The binder covered a mostly helical surface of glycerophosphoryl diester phosphodiesterase from Pseudomonadota, where leucines, alanines and a tryptophan lie among charged side chains. The structures and binding effects described here are model predictions, and experiments might show otherwise.

Target sequence: MAAAQEAVPELPRGLLLETWNEEWLALTTRLGCVSLHIDHNELTAERVADIKAAGLRILVYTVNNPKRARLLLDWGVDCICTDKIDVIGADFADRESV

The starting binder was a nanobody (VHH) of 120 residues: QGQLVESGGGLVQPGGSLRLSCADAGSTSGPYVRGWYRQAPGKERELVARIFFSGLTEYADFVKGRFTISRDNAKSTLYLQMNSLKPEDTAMYYCAKTVVRFGEPVETYWGQGTRVTVSA

Modelled complex:
Amino acid sequence: MAAAQEAVPELPRGLLLETWNEEWLALTTRLGCVSLHIDHNELTAERVADIKAAGLRILVYTVNNPKRARLLLDWGVDCICTDKIDVIGADFADRESV
Amino acid sequence: QGQLVESGGGLVQPGGSLRLSCADAGSTSGPYVRGWYRQAPGKERELVARIFFSGLTEYADFVKGRFTISRDNAKSTLYLQMNSLKPEDTAMYYCAKTVVRFGEPVETYWGQGTRVTVSA
């Protein structure tokens, strides 16, 4: 296990926030995170810009309103988690980008 | 291009102060992060301080409250107030602007630098 596991690729880390945490930058840096996962209601255009400037990917949940999903994508969010796959499907970003 | 111009460096005794300025003559549209980095001979460039689009600030551990980053958005100018300077602060200091664009990798633009020398 241990000797073979030294060749195991490191798994990417995401910081999960239920509410906005002012320490997000320090936490993601200390933990070596590649992404931030957050309730979509906690984001603003300014917060998205800061997270992207830090070099992180942004995943949001749970977005069931198509207009909200479009806005988040326009801000630069990378991934949308939804219960409404019949309206917000895998090709949603391509159909109505901008 | 060469849109960032640093000033305020110089020779100072230990314990002294300097205030660095960085004028941004280029476009200011869109979100960006501004920062100060430094590079001593033979070392890699390292973050000193940065101020995010939202106003959030971040300081390197070695700063320990001695430096303060600030900005004047109306004048497109970034500042670094450096107090209690030590010989280990001797370096080239660079102003930086990191631009965020939708769907693109972030890009960082650098000034040419201003030298700070702290010696007795």
């Amino acid at each position: 296990m241990a000797a073979a596991q030294e060749a195991v690729p490191e798994l990417p880390r995401g910081l999960l926030l239920e509410t906005w945490n002012e320490e997000w930058l320090a936490l993601t840096t200390r933990l070596g995170c590649v992404s931030l996962h957050i309730d979509h209601n906690e984001l603003t255009a300014e917060r998205v810009a800061d997270i992207k400037a830090a070099g992180l990917r942004i995943l949001v949940y749970t977005v069931n309103n198509p207009k909200r999903a479009r806005l988040l994508l326009d801000w630069g969010v990378d991934c949308i988690c939804t219960d409404k796959i019949d309206v917000i499907g895998a090709d949603f970003a391509d159909r109505e980008s901008v | 291009q060469g849109q960032l111009v640093e000033s305020g460096g110089g020779l100072v005794q230990p314990g002294g102060s300097l205030r660095l300025s960085c004028a941004d003559a280029g476009s200011t549209s869109g979100p960006y992060v501004r920062g100060w980095y430094r590079q001593a001979p033979g070392k890699e460039r390292e973050l000193v301080a940065r101020i995010f689009f939202s106003g959030l600030t971040e300081y390197a551990d070695f700063v320990k409250g001695r430096f303060t980053i600030s900005r004047d958005n109306a004048k497109s100018t970034l500042y670094l107030q450096m107090n209690s300077l030590k010989p280990e602060d001797t370096a080239m200091y660079y102003c930086a602007k990191t631009v965020v664009r939708f769907g693109e990798p972030v890009e960082t633009y650098w000034g040419q630098g201003t030298r700070v020398t702290v010696s007795a």

Numbering is sequential along each chain and follows no antibody scheme. In the starting design, CDR1 lay against target A49 and A53. CDR2 reached target W24, L25, E46, D50 and A54, while CDR3 met target K52, L73 and D74. Each candidate was made from, and compared with, the current lead, which at first was the starting design.

The first candidate changed F to V at position 52, in CDR2, and predicted affinity declined from the current lead. Binder F52 had rested against target L25, D50 and A54, whereas the valine variant could not be placed reliably. A short, branched side chain probably could not span the patch that the ring covered.

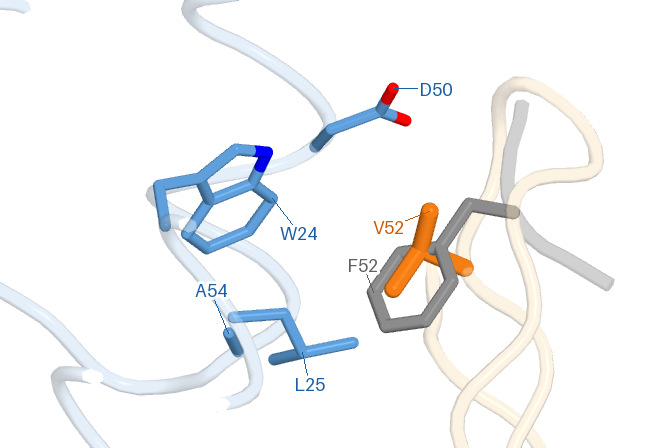
F to V at position 52 beside target W24, L25, D50 and A54, with the old side chain in gray, the new one in orange and target residues in blue. These views use one predicted model apiece and draw its polar contacts as dashes; the text counts only contacts that most of the models share.

Once F to L at position 52 was introduced, the binder was predicted to hold the target more loosely. The ring's contacts with target L25, D50 and A54 gave way to an uncertain binding arrangement. Leucine is hydrophobic and longer than valine, so this site seemed to need the breadth or flatness of a ring as well as nonpolar character.

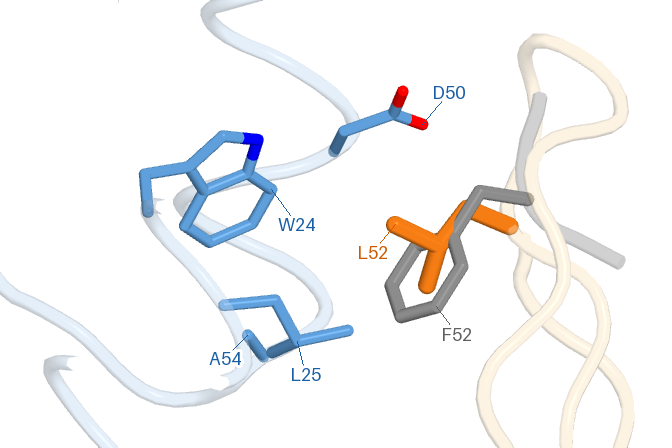
F to L at position 52, with target W24, L25, D50 and A54.

Following F to Y at position 53, also in CDR2, modelled binding was essentially unaltered. Both residues lay against target E46 and made a backbone hydrogen bond to target D50. The added hydroxyl found no evident partner, and the current lead kept F53.

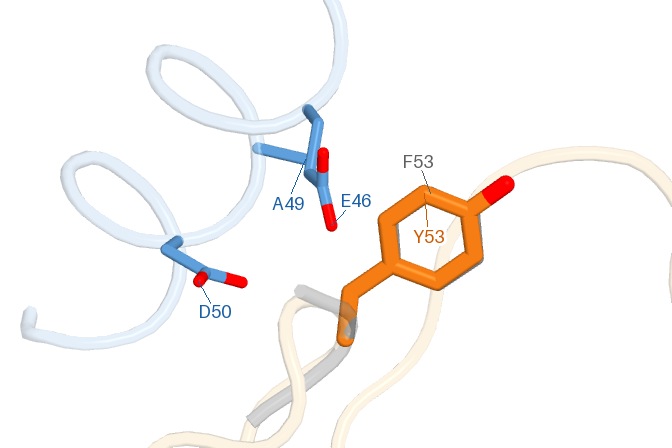
F to Y at position 53, with target E46, A49 and D50.

For F to R at position 53, the affinity prediction was a decline. Arginine might seem suited to acidic target E46 and D50, which the phenylalanine had contacted, but no dependable complex emerged. Aromatic packing apparently mattered more here than complementary charge.

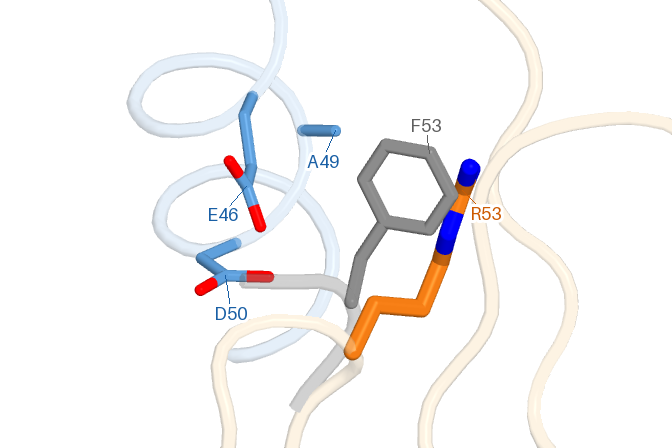
F to R at position 53, near target E46, A49 and D50.

With R to M at position 50 in place, the binder was expected to bind more loosely. This CDR2 arginine had no consistent contact with the target, yet the methionine variant had no clear placement. The contacts did not explain the loss.

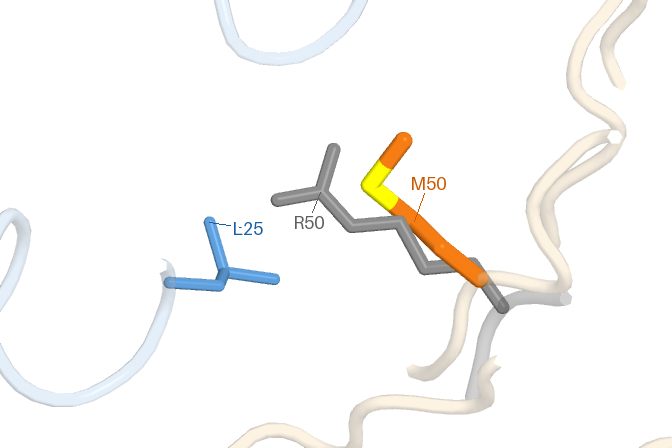
R to M at position 50, with target L25.

Following S to T at position 54, in CDR2, computed binding was reduced. Binder S54 had hydrogen bonded to target D50 through both backbone and side chain, while the variant's position on the target was uncertain. Threonine keeps a hydroxyl, so its extra methyl group may have crowded a close polar fit.

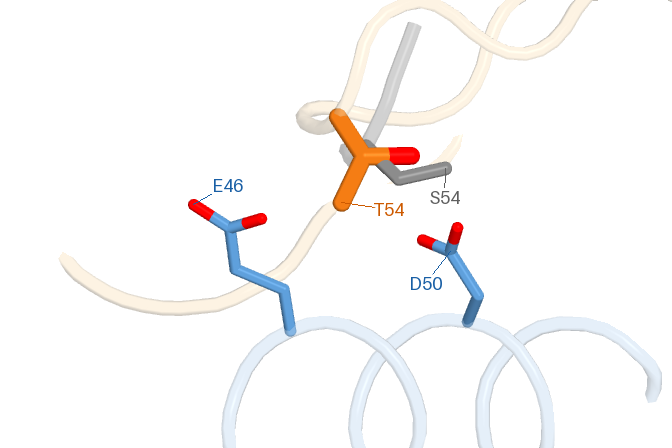
S to T at position 54, laid onto the earlier design's pose, with target E46 and D50.

The edit R to F at position 50 brought a decline in predicted affinity. There was no lasting arginine contact to lose, but the complex again became unreliable. Since neither a flexible nor an aromatic hydrophobic residue could stand in, binder R50 may have supported the interface indirectly.

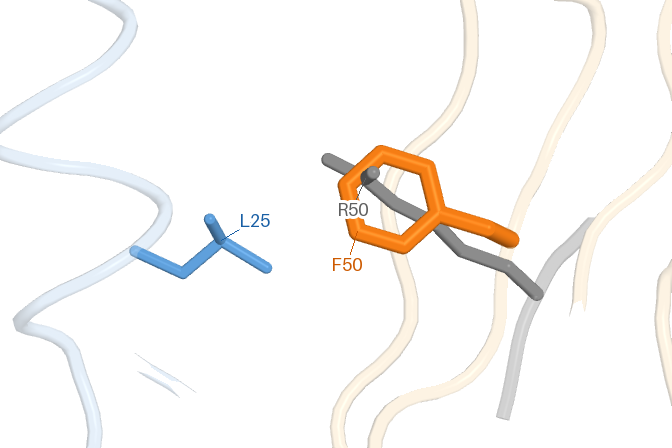
R to F at position 50, with target L25.

Once F to Y at position 102 was made in CDR3, the binder was predicted to bind as before. Tyrosine sat against target L73 and D74 just as phenylalanine had, with no apparent benefit from its hydroxyl. The edit was not kept.

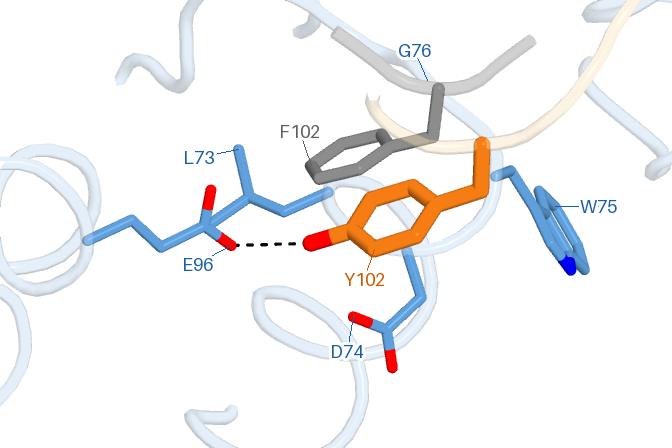
F to Y at position 102, with target L73, D74, W75 and G76.

Following F to P at position 102, modelled binding was enhanced. Contact shifted from target L73 and D74 to target D74 and W75. Removing a bulky ring may have let CDR3 settle more comfortably near the end of the target helix. This candidate became the current lead, carrying P102 forward.

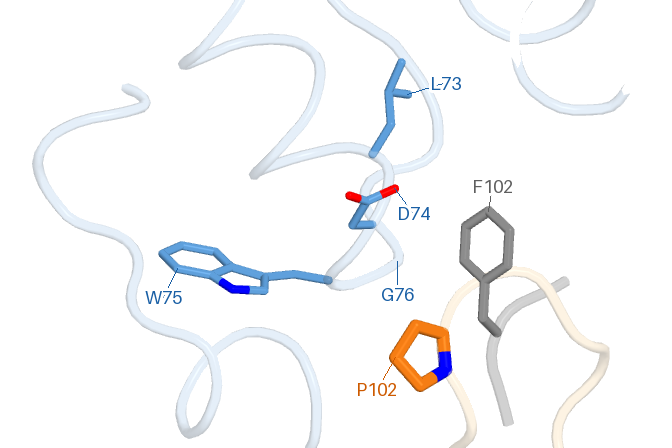
F to P at position 102, with target L73, D74, W75 and G76.

On this new background, F to Y at position 53 gave no real departure in predicted affinity. Packing against target E46 and the backbone hydrogen bond to target D50 both persisted. The two rings again looked interchangeable, and F53 stayed.

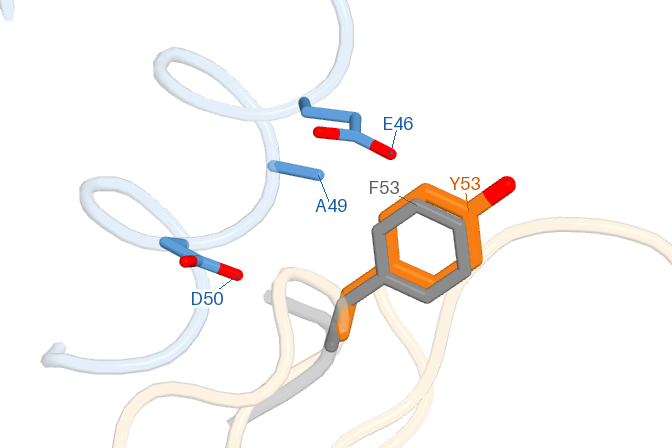
F to Y at position 53, beside target E46, A49 and D50.

With G to R at position 103, in CDR3, the binder was expected to bind much as before. Neither residue touched the target consistently, which suggested that the added charge stayed clear of the interface. Glycine was retained.

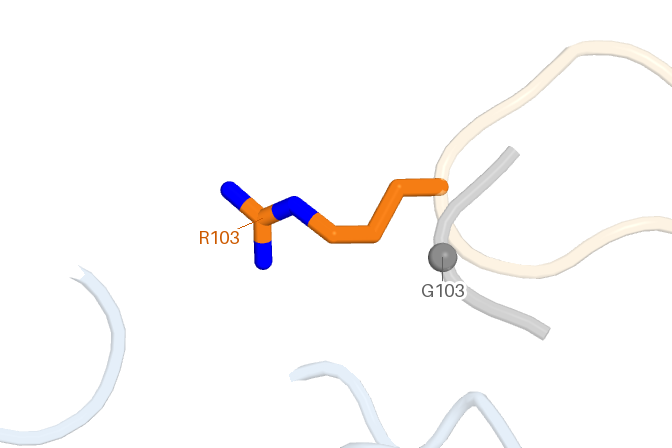
G to R at position 103, with no target residue close enough to be drawn.

Following F to R at position 53, now alongside binder P102, computed binding was reduced. The ring's contact with target E46 and the backbone bond to target D50 were replaced by an unresolved arrangement. This strengthened the inference that positive charge could not substitute for the ring.

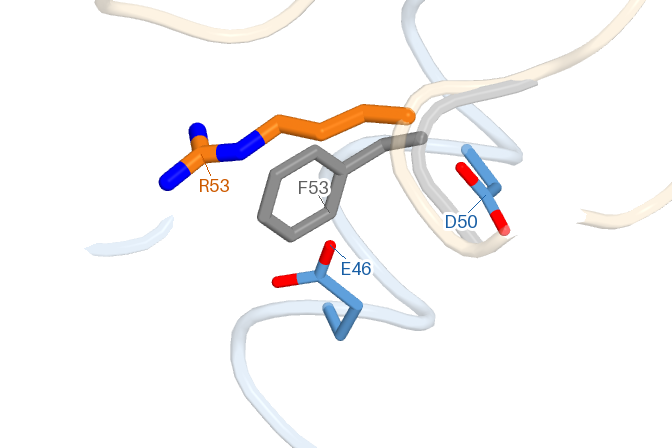
F to R at position 53, with target E46 and D50.

For S to H at position 54, predicted affinity fell far below the current lead. Serine had hydrogen bonded to target D50, but the histidine variant had no trustworthy placement. An imidazole ring can form hydrogen bonds, yet was probably too bulky to reproduce serine's geometry.

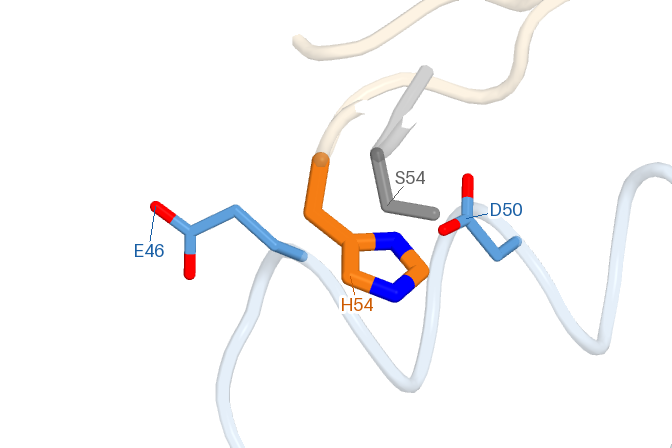
S to H at position 54, with target E46 and D50.

Once P to K at position 102 was introduced, the modelled binder held the target about as before. Proline had touched target D74 and W75, whereas lysine lay along target L73 and D74 and formed a salt bridge with the latter. Because such different residues performed alike, neither proline's rigidity nor the W75 contact appeared essential. The current lead kept P102.

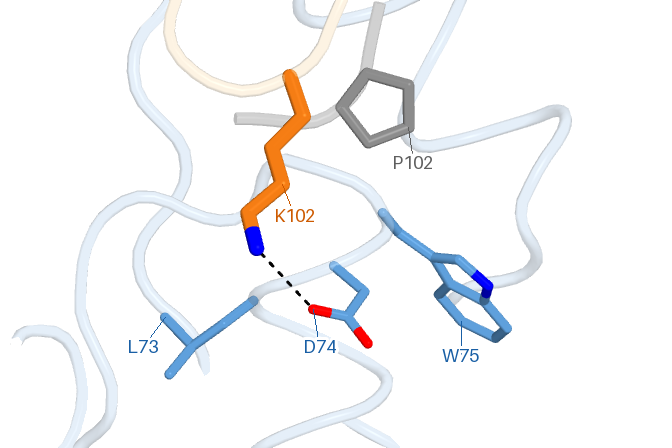
P to K at position 102, with target L73, D74 and W75.

Following P to K at position 31, in CDR1, predicted binding was largely unaltered. Lysine preserved proline's contact with target A49 and also reached target A45. These alanines offer no charged side chain to pair with, which may be why the longer reach gained nothing. The edit was set aside.

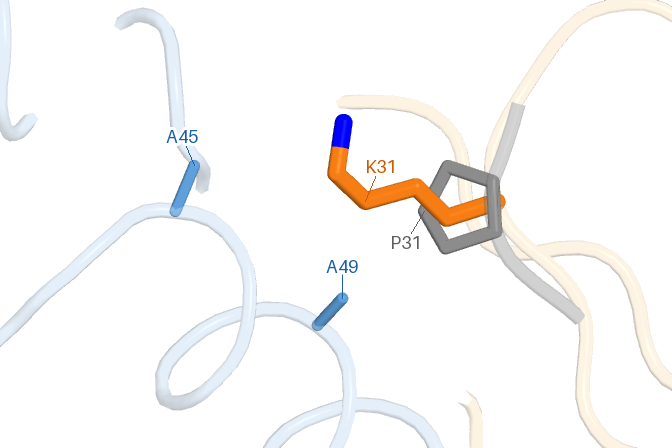
P to K at position 31, with target A45 and A49.

The edit S to R at position 54 produced a decline in computed affinity. Where serine had made hydrogen bonds to target D50, arginine left the binding arrangement in doubt. Despite the acidic surroundings, a long cationic side chain seemed a poor fit.

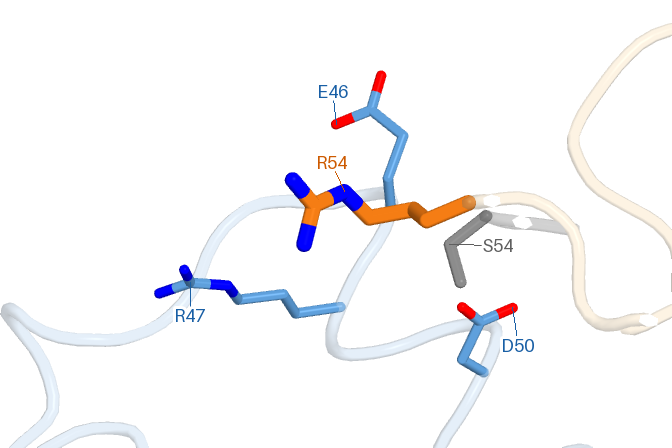
S to R at position 54, with target E46, R47 and D50.

Once V to A at position 33 was made in CDR1, the binder was predicted to bind far more tightly. Valine had pressed against target A53, while alanine only grazed it. Less contact does not itself explain the gain, but the valine may have held neighbouring binder residues away from the helix. This candidate became the current lead, carrying both A33 and P102.

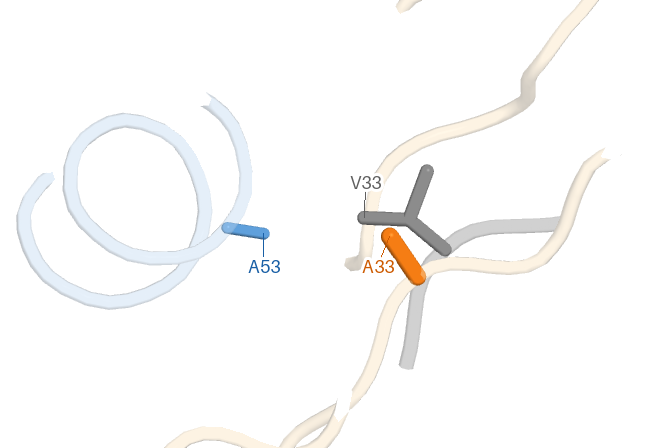
V to A at position 33, with target A53.

Following S to N at position 54, modelled binding was sharply reduced. In the current lead, serine rested against target E46 as well as hydrogen bonding to target D50, but the asparagine variant could not be positioned with confidence. Even a modestly larger polar group apparently disturbed this fit.

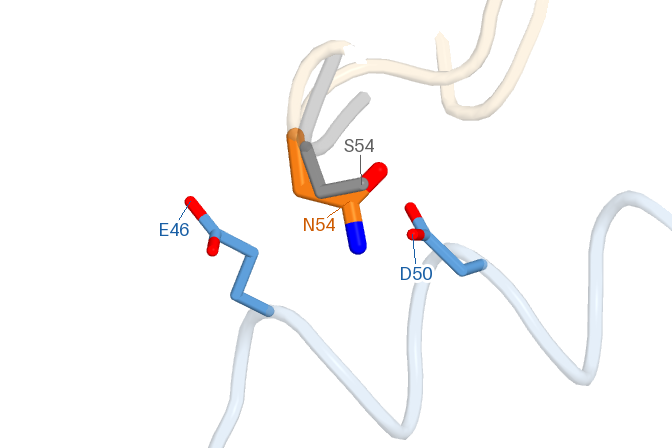
S to N at position 54, laid onto the earlier design's pose, with target E46 and D50.

For P to Q at position 31, predicted affinity declined from the current lead. Both residues lay against target A49, so the contacts did not account for the difference. Lysine had been tolerated here on an earlier lead, which argued against a simple requirement for proline. P31 remained.

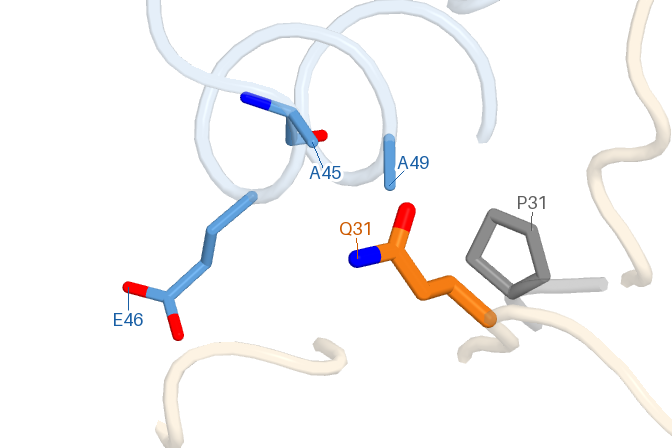
P to Q at position 31, with target A45, E46 and A49.

The best design overall combined V to A at position 33 with F to P at position 102: QGQLVESGGGLVQPGGSLRLSCADAGSTSGPYARGWYRQAPGKERELVARIFFSGLTEYADFVKGRFTISRDNAKSTLYLQMNSLKPEDTAMYYCAKTVVRPGEPVETYWGQGTRVTVSA

Its predicted binding was far better than that of the starting design, and its interface was modelled with moderate confidence. Binder F52, T98 and V100 now all touched target A53, consistent with a closer fit around the smaller residue at position 33. Binder F53 also reached target A49, while P102 contacted only target D74.

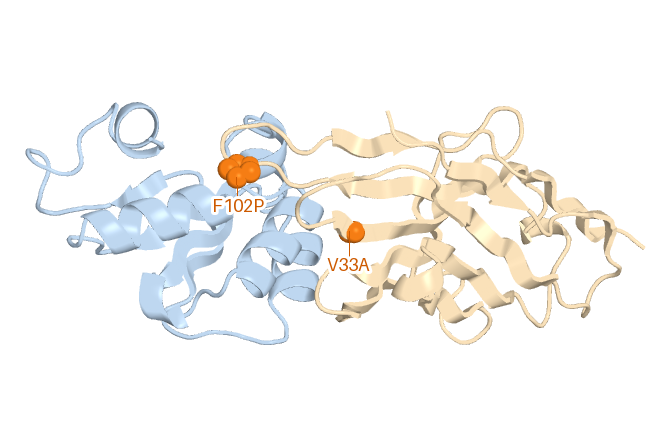
The whole final complex, with the target in pale blue, the binder in pale orange and the side chains that differ from the start as orange spheres.

Against this target, the predictions favored an interface carried by CDR2. They preferred phenylalanine at binder position 52, covering target L25, D50, A53 and A54, and phenylalanine or tyrosine at position 53, against target E46. At position 54 they favored a small serine hydrogen bonded to target D50, and at position 50 arginine, despite its lack of steady contact. Binder L56 and E58 lay on target L25, and binder V100 and V106 on target K52, although none of these was varied.

Around that core, the predictions favored a small alanine at binder position 33, and proline or lysine over an aromatic ring at position 102. Position 31 accepted proline or lysine, the latter tested only before the edit at position 33. The changes they disfavored were smaller aliphatic residues at position 52, hydrophobic replacements at position 50, glutamine at position 31, arginine at position 53 despite the nearby acids, and every larger residue tried at position 54, above all histidine and asparagine.